User: What chemical problem does a binder face on the UPF0102 protein EPN18_03510, from bacteria?

Advisor: The site spans strands, helices and loops, mixing oily side chains with charged ones. A binder has to cover the oily parts without burying polar groups unpaired. All structures and outcomes here come from computer prediction, not measurement.

User: Here is the target: MTIDKITLGKRGEDEAEKFLKKLGYKIIERNYRCSFGEVDIIAKDNYTIVFFEVKTRSNDNYGSPKCAVDWRKQKKVMAAGSEYLSRKNLNDTLVRFDVISVEAKSGAMVIEHVKDAFEGEG

And the starting 80-residue minibinder, our first template: QSVASRAAREILRRLLELRKKAEEEGDEEVLTLEVPPPIEDEDGKAKPVDLLVIVPKDMSDEGLMKLKEEIEEQIRRSLQ

Folding the sequences together gives this model.
């Protein structure tokens, strides 16, 4: 497999999905969109609904320690997640917001999954 | 001997073993390694961060060493 820098963003989401499946997540939806925002991946971890933001980085040694999801984006993802839960009548379900960081390094792909990443404004 | 340095060395060791196994079996195009790194947040609480490392099986030893150093730095930043 050759890592293509031009397609890293699209390939990153595909690899993130494969990674989550290997970890035991059940993928529910990709690219969920509503009027409040969007969520890159929605999955189930046992009894918890997890909303994922997939961040793709190439060639950035000073990448954000907080996995580069700014405050405004976090609010939009959380709003879309809340709308999803309301539509599905899942208001009593355990919920989590995670980040998956995908980066090309020296011709390899390194994927990092950070749990509970949205509360890291600390 | 930091936690990040030890984790990165273990990742390299496991990648070298996977490469050797792939050479013997002959049909894998990439080496895939799943690593649950030892991550501790600033509050002293371990924060579980899972890594997946996907490497072309024909990556040179020099490439793997450079990759190890970059992964070490990434882990170090995650522990800040």
């Amino acid at each position: 497999m050759t890592i293509d820098k031009i397609t890293l963003g699209k390939r990153g989401e595909d690899e993130a999905e494969k990674f989550l499946k290997k970890l035991g997540y059940k993928i529910i939806e990709r690219n969920y969109r509503c009027s409040f925002g969007e969520v890159d991946i929605i999955a189930k971890d046992n009894y918890t609904i997890v909303f994922f933001e997939v961040k793709t980085r190439s060639n950035d040694n000073y990448g954000s320690p907080k996995c580069a999801v700014d405050w405004r984006k976090q609010k939009k993802v959380m709003a879309a997640g809340s709308e999803y839960l309301s539509r599905k009548n899942l208001n009593d379900t355990l919920v989590r917001f995670d980040v998956i960081s995908v980066e090309a390094k020296s011709g390899a792909m390194v994927i990092e999954h950070v749990k509970d990443a949205f509360e890291g404004e600390g | 001997q930091s936690v990040a340095s030890r984790a990165a060395r273990e990742i390299l060791r496991r990648l070298l073993e996977l490469r050797k196994k792939a050479e013997e079996e002959g049909d894998e195009e990439v080496l895939t390694l799943e690593v649950p790194p030892p991550i501790e947040d600033e509050d002293g609480k371990a924060k579980p961060v899972d890594l997946l490392v996907i490497v072309p099986k024909d990556m040179s030893d020099e490439g793997l060493m450079k990759l190890k150093e970059e992964i070490e730095e990434q882990i170090r930043r995650s522990l800040q």

How do they meet?

Advisor: The binder's second strand forms backbone hydrogen bonds with target M109, I111 and H113. Its second helix lies over target K105, A108, V110 and E112.

User: The first variant has V to M at position 49, in a loop, plus L to K at position 52 and P to V at position 56, on the second strand. What happens?

Advisor: The predicted effect is strongly negative, and no reliable binding arrangement emerges. Binder L52 normally rests against target F19 and I111, an oily spot where lysine's charge would plausibly be costly. But V49, touching target E112, and the peripheral P56 change too, so the cause is uncertain.

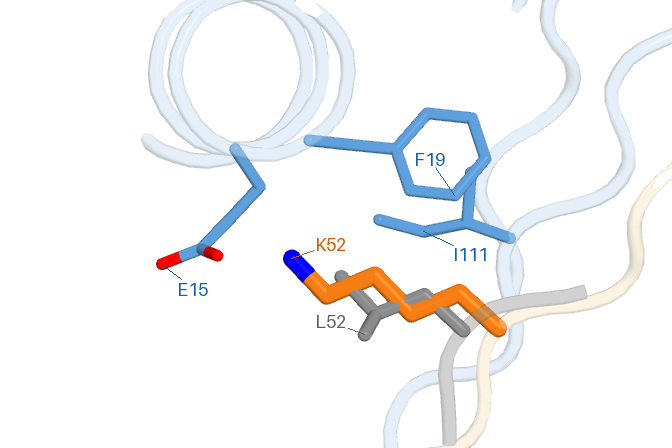
L to K at position 52 near target E15, F19 and I111, with the old side chain gray, the new one orange and target residues blue. Dashes in these pictures mark polar contacts in a single prediction; the text counts only contacts that most of the models share.

User: What about R to H at position 77, on the second helix?

Advisor: The predicted effect is neutral, so the template stays. Arginine sits near the like-charged target K105, while histidine makes no lasting contact. Any repulsion relieved seems minor.

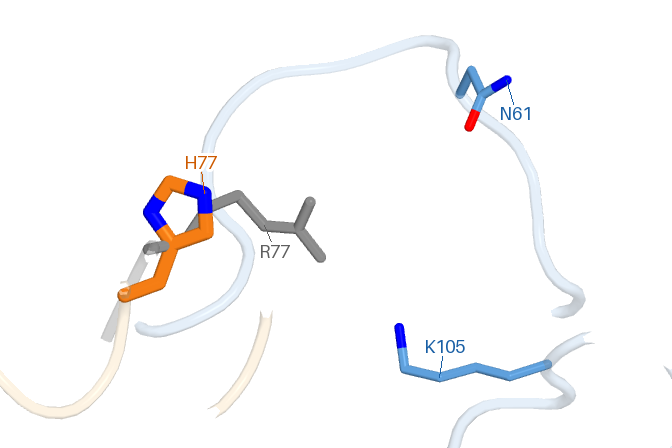
R to H at position 77, with target N61 and K105.

User: And K to Q at position 47, in a loop?

Advisor: The score hardly separates it from the template. Lysine only grazes target V114 through A117, and glutamine finds no regular partner, so little is at stake.

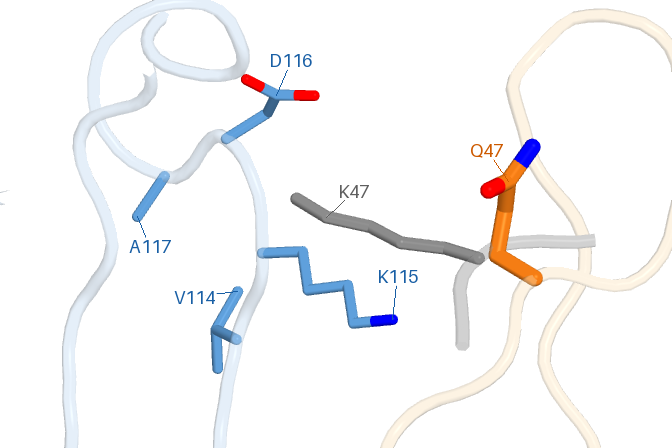
K to Q at position 47, beside target V114, K115, D116 and A117.

User: How does V to E at position 30, on the first strand, fare?

Advisor: It is superior by the score and becomes the template. Valine touches target M1, whereas glutamate forms a salt bridge with target R11. Pairing opposite charges probably accounts for the gain.

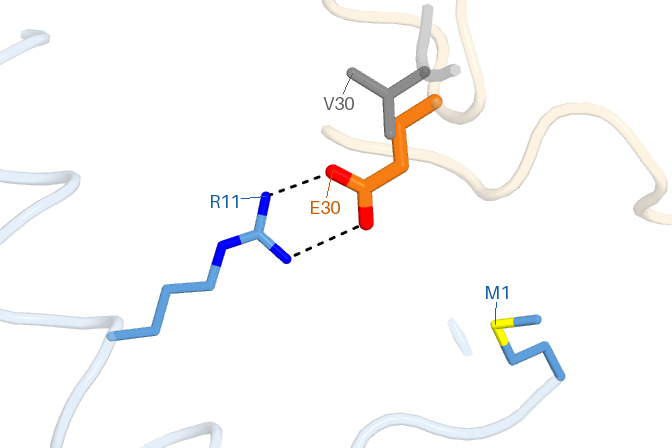
V to E at position 30, with target M1 and R11.

User: Next is L to V at position 51, on the second strand.

Advisor: That has a negative predicted effect. Leucine leans on target E112, but the shorter valine only skims it and its neighbors. Binder I71 also loses target V110, suggesting that leucine's bulk supports the nearby packing.

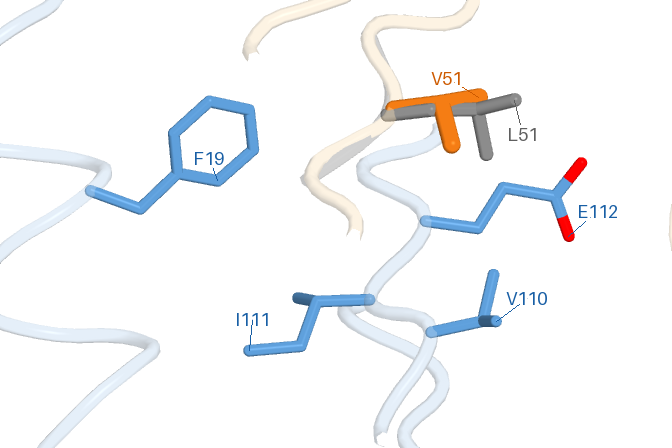
L to V at position 51, among target F19, V110, I111 and E112.

User: What does E to Q at position 70, on the second helix, do?

Advisor: By the score, it is about level. Glutamine still lies against target K105 and hydrogen-bonds to S106, though the bond to that residue's backbone goes. The charge appears dispensable.

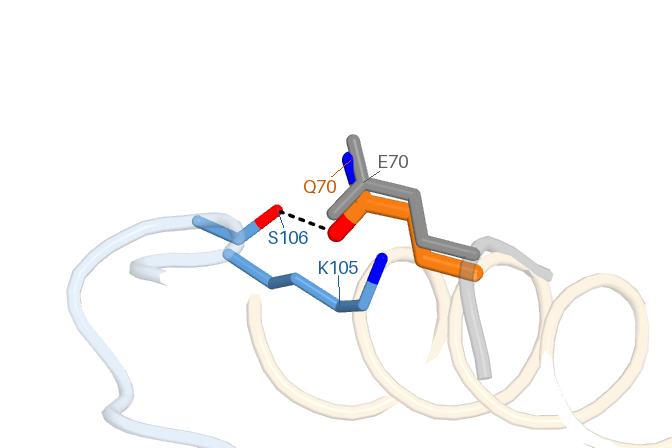
E to Q at position 70, facing target K105 and S106.

User: Suppose we combine P to S at position 36 and V to I at position 49, both in loops, with S to R at position 78 on the second helix?

Advisor: The predicted effect is positive, and all three enter the template. Binder residue 49 shifts from target E112 to V114, and R78 replaces a hydrogen bond to E112 with a salt bridge. Residue 36 has no stable contact either way, while binder P48 loses target K115. No single swap can take the credit.

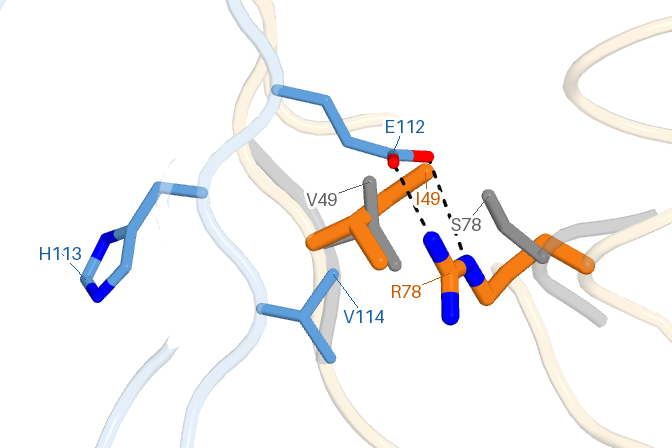
S to R at position 78 and V to I at position 49, with target E112, H113 and V114.

User: Now I to V at position 49, with L to F at position 52 and V to I at position 55 on the second strand?

Advisor: This variant is inferior by the score. Binder residues 49 and 55 keep their contacts. F52 holds target F19 and reaches L23 and H113, but loses side-chain contact with I111. Although binder T32 gains a hydrogen bond to target K22, the salt bridges from binder E30 to R11 and binder E34 to K22 vanish. The ring may be shifting the fit.

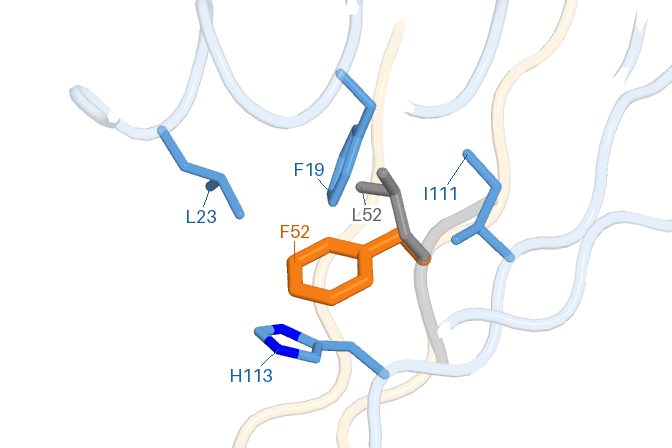
L to F at position 52, with target F19, L23, I111 and H113 and the old binder overlaid on the new pose.

User: What about V to A at position 53, on the second strand, with E to D at position 70?

Advisor: Together they have a negative predicted effect. Binder residue 53 is marginal to the interface either way. D70 keeps target K105 and S106 but misses the latter's backbone, and binder E34 leaves target F19. Since the neutral Q70 also lacks that backbone bond, the contacts offer no clear explanation.

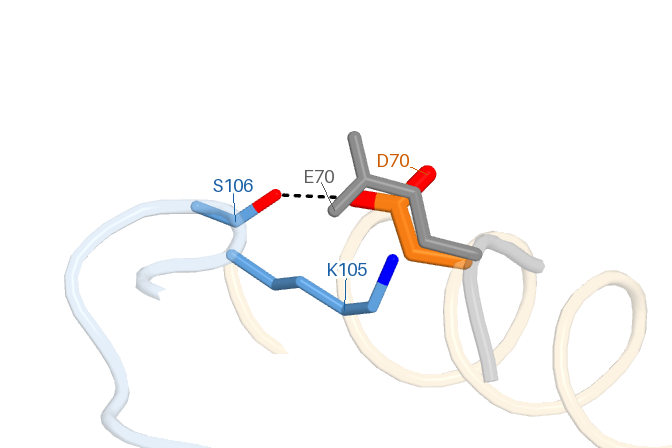
E to D at position 70, next to target K105 and S106.

User: And E to Q at position 30 with L to V at position 52?

Advisor: The pair is inferior by the score. Uncharged Q30 gives up target R11. V52 retains target F19 and the backbone bond to I111, but no longer nestles against I111. Binder E34 and D50 also come away from F19. Either swap could be responsible.

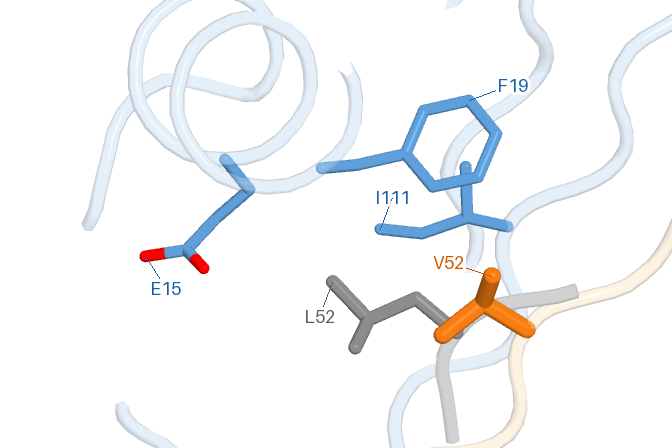
L to V at position 52, with target E15, F19 and I111.

User: How about K to R at position 66, on the second helix?

Advisor: The predicted effect is negligible, and the template stays. Both cations merely brush target S106. Binder E70 loses its bond to the S106 backbone, at no apparent cost.

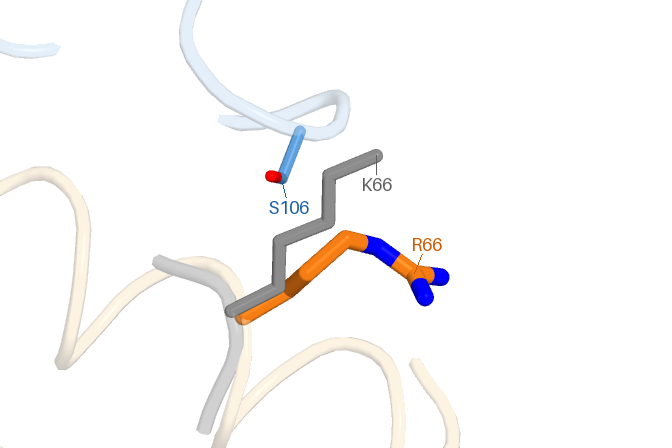
K to R at position 66, near target S106.

User: What comes of E to L at position 34, on the first strand, with P to I at position 56?

Advisor: The result is far inferior by the score, with no dependable placement on the target. In the template, binder E34 touches target F19 and pairs with K22, a salt bridge leucine cannot make. Binder P56 touches target M1, and replacing its rigid ring could alter the strand. Both are plausible causes.

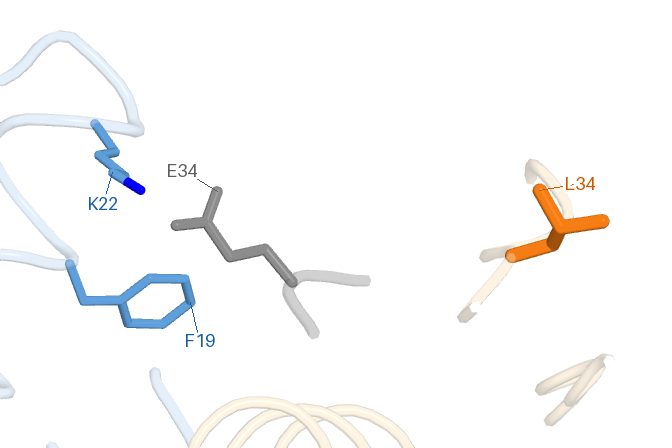
E to L at position 34, with target F19 and K22 and the variant overlaid on the earlier design's pose.

User: Then D to T at position 50, on the second strand, with M to L at position 59, in a loop?

Advisor: Here the predicted effect is negative. T50 keeps target F19 and the backbone bond to H113 but loses L23. Methionine lies against target G107, whereas the branched L59 only grazes S106. Binder E34 also loses its bridge to target K22. New contacts from binder I49 and P56 apparently fail to compensate.

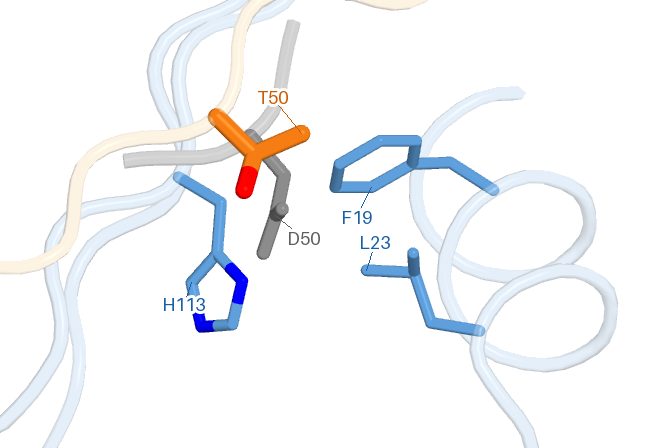
D to T at position 50, with target F19, L23 and H113.

User: What about L to W at position 52 with Q to Y at position 74, on the second helix?

Advisor: By the score, this is inferior. W52 adds target L23 and H113 to leucine's contacts. Y74 spreads over target E103, K105 and E112, trading a hydrogen bond to K105 for one to E112. However, binder D50 loses target F19 and L23, so the large rings may displace useful contacts.

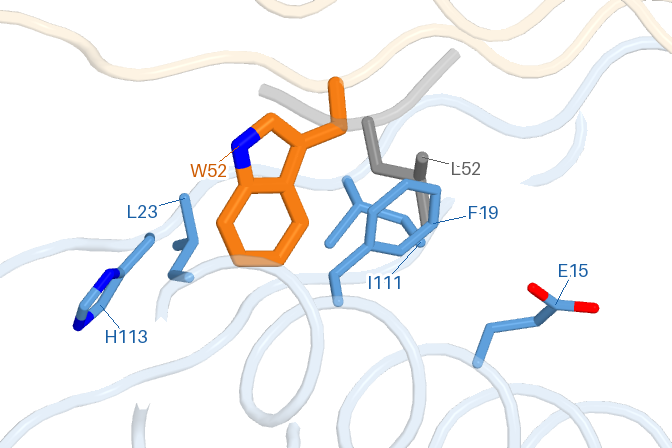
L to W at position 52, among target E15, F19, L23, I111 and H113.

User: And E to M at position 30 alone?

Advisor: Its predicted effect is negative. Methionine cannot form the salt bridge to target R11 and finds no consistent substitute, while binder D50 loses target L23. This supports the inference that position 30 benefits from negative charge.

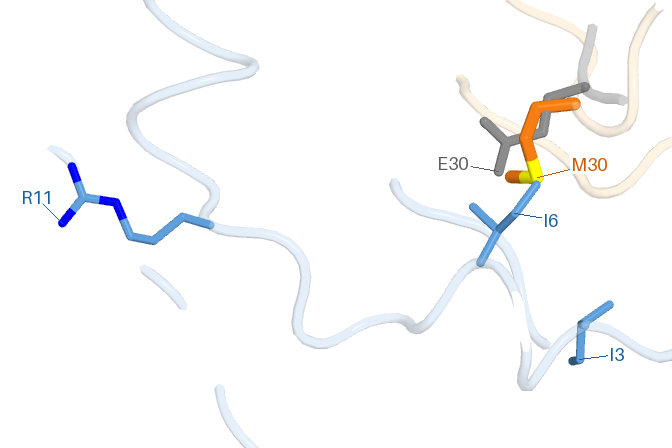
E to M at position 30, with target I3, I6 and R11.

User: How does L to V at position 52 fare with L to Y at position 67, on the second helix?

Advisor: It is much inferior by the score, and its position on the target becomes uncertain. Binder L67 normally fits against target K105 and A108, where tyrosine may be too large. The earlier V52 variant still docks, which casts suspicion on Y67 without isolating it.

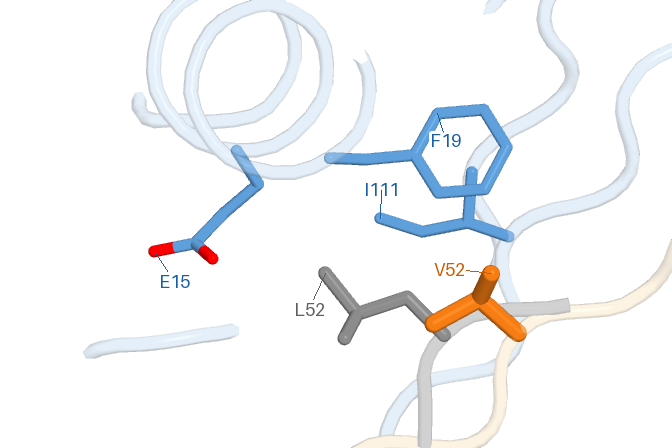
L to V at position 52, beside target E15, F19 and I111.

User: What if K to R at position 66 comes with R to S at position 78?

Advisor: The predicted effect is positive, making this the template. R66 still just brushes target S106, and S78 hydrogen-bonds to target E112 in place of the salt bridge. Binder K47 gains a salt bridge with target D116, and binder I49 meets E112. Because R66 alone is neutral, serine or the combination is the likely cause, perhaps by letting that loop settle closer.

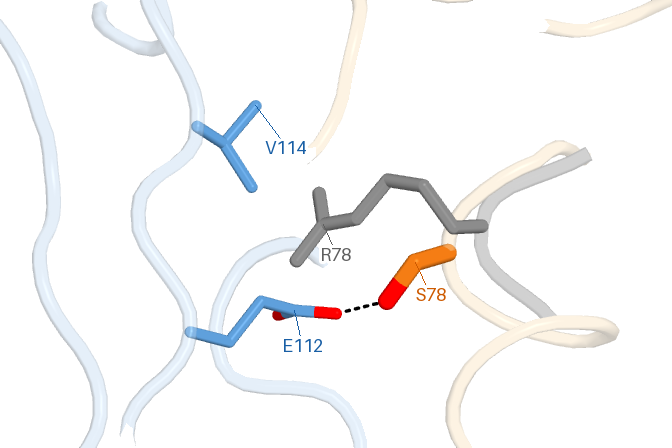
R to S at position 78, with target E112 and V114.

User: And L to N at position 67?

Advisor: The predicted effect is severely negative, leaving no trustworthy pose. Leucine covers target A108 and, presumably, the hydrocarbon stem of K105, a setting ill suited to a polar amide. Taken with the tyrosine variant, this suggests a need for a medium-sized, nonpolar side chain.

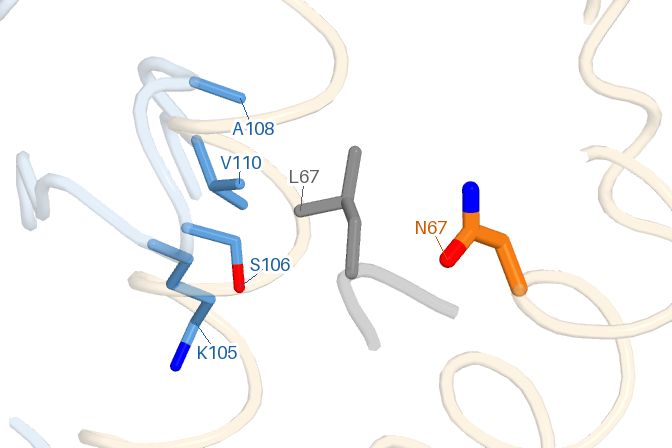
L to N at position 67, with target K105, S106, A108 and V110 and the variant overlaid on the earlier design's pose.

User: Which design is best overall?

Advisor: The current template, which is far superior to the start by the score and has a confidently predicted interface. It carries V to E at position 30, P to S at position 36, V to I at position 49 and K to R at position 66.

Its sequence is: QSVASRAAREILRRLLELRKKAEEEGDEEELTLEVSPPIEDEDGKAKPIDLLVIVPKDMSDEGLMRLKEEIEEQIRRSLQ

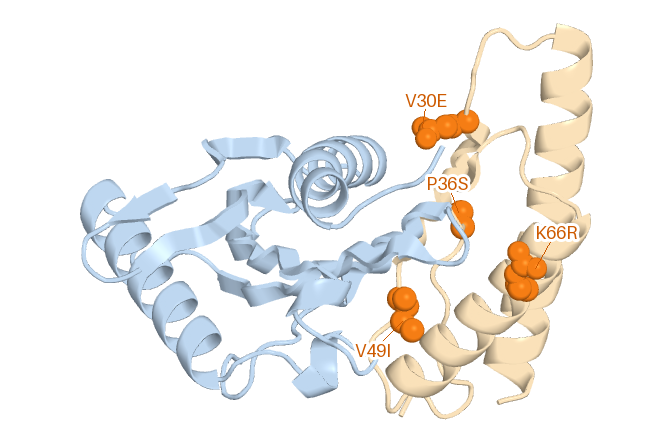
The final complex, with the target pale blue, the binder pale orange and side chains that differ from the start as orange spheres.

User: So what does this target want from a binder?

Advisor: The predictions favor a strand whose positions 50, 52 and 54 pair with the backbone of target H113, I111 and M109. They favor leucine at binder positions 51 and 67, against target E112 and K105/A108 respectively. Leucine also looks best at 52, over target F19 and I111, though every alternative comes with other swaps.

Around that core, they favor glutamate at binder position 30 for target R11 and, less certainly, at 34 for target K22. Binder position 70 accepts glutamate or glutamine to bond with target S106, and a small serine suffices at 78 for target E112.

They argue against removing the charge at 30, shortening 51 or making 67 polar. Lysine, valine or aromatic rings at 52 and tyrosine at 67 also look risky, since touching more of the target does not by itself improve predicted binding.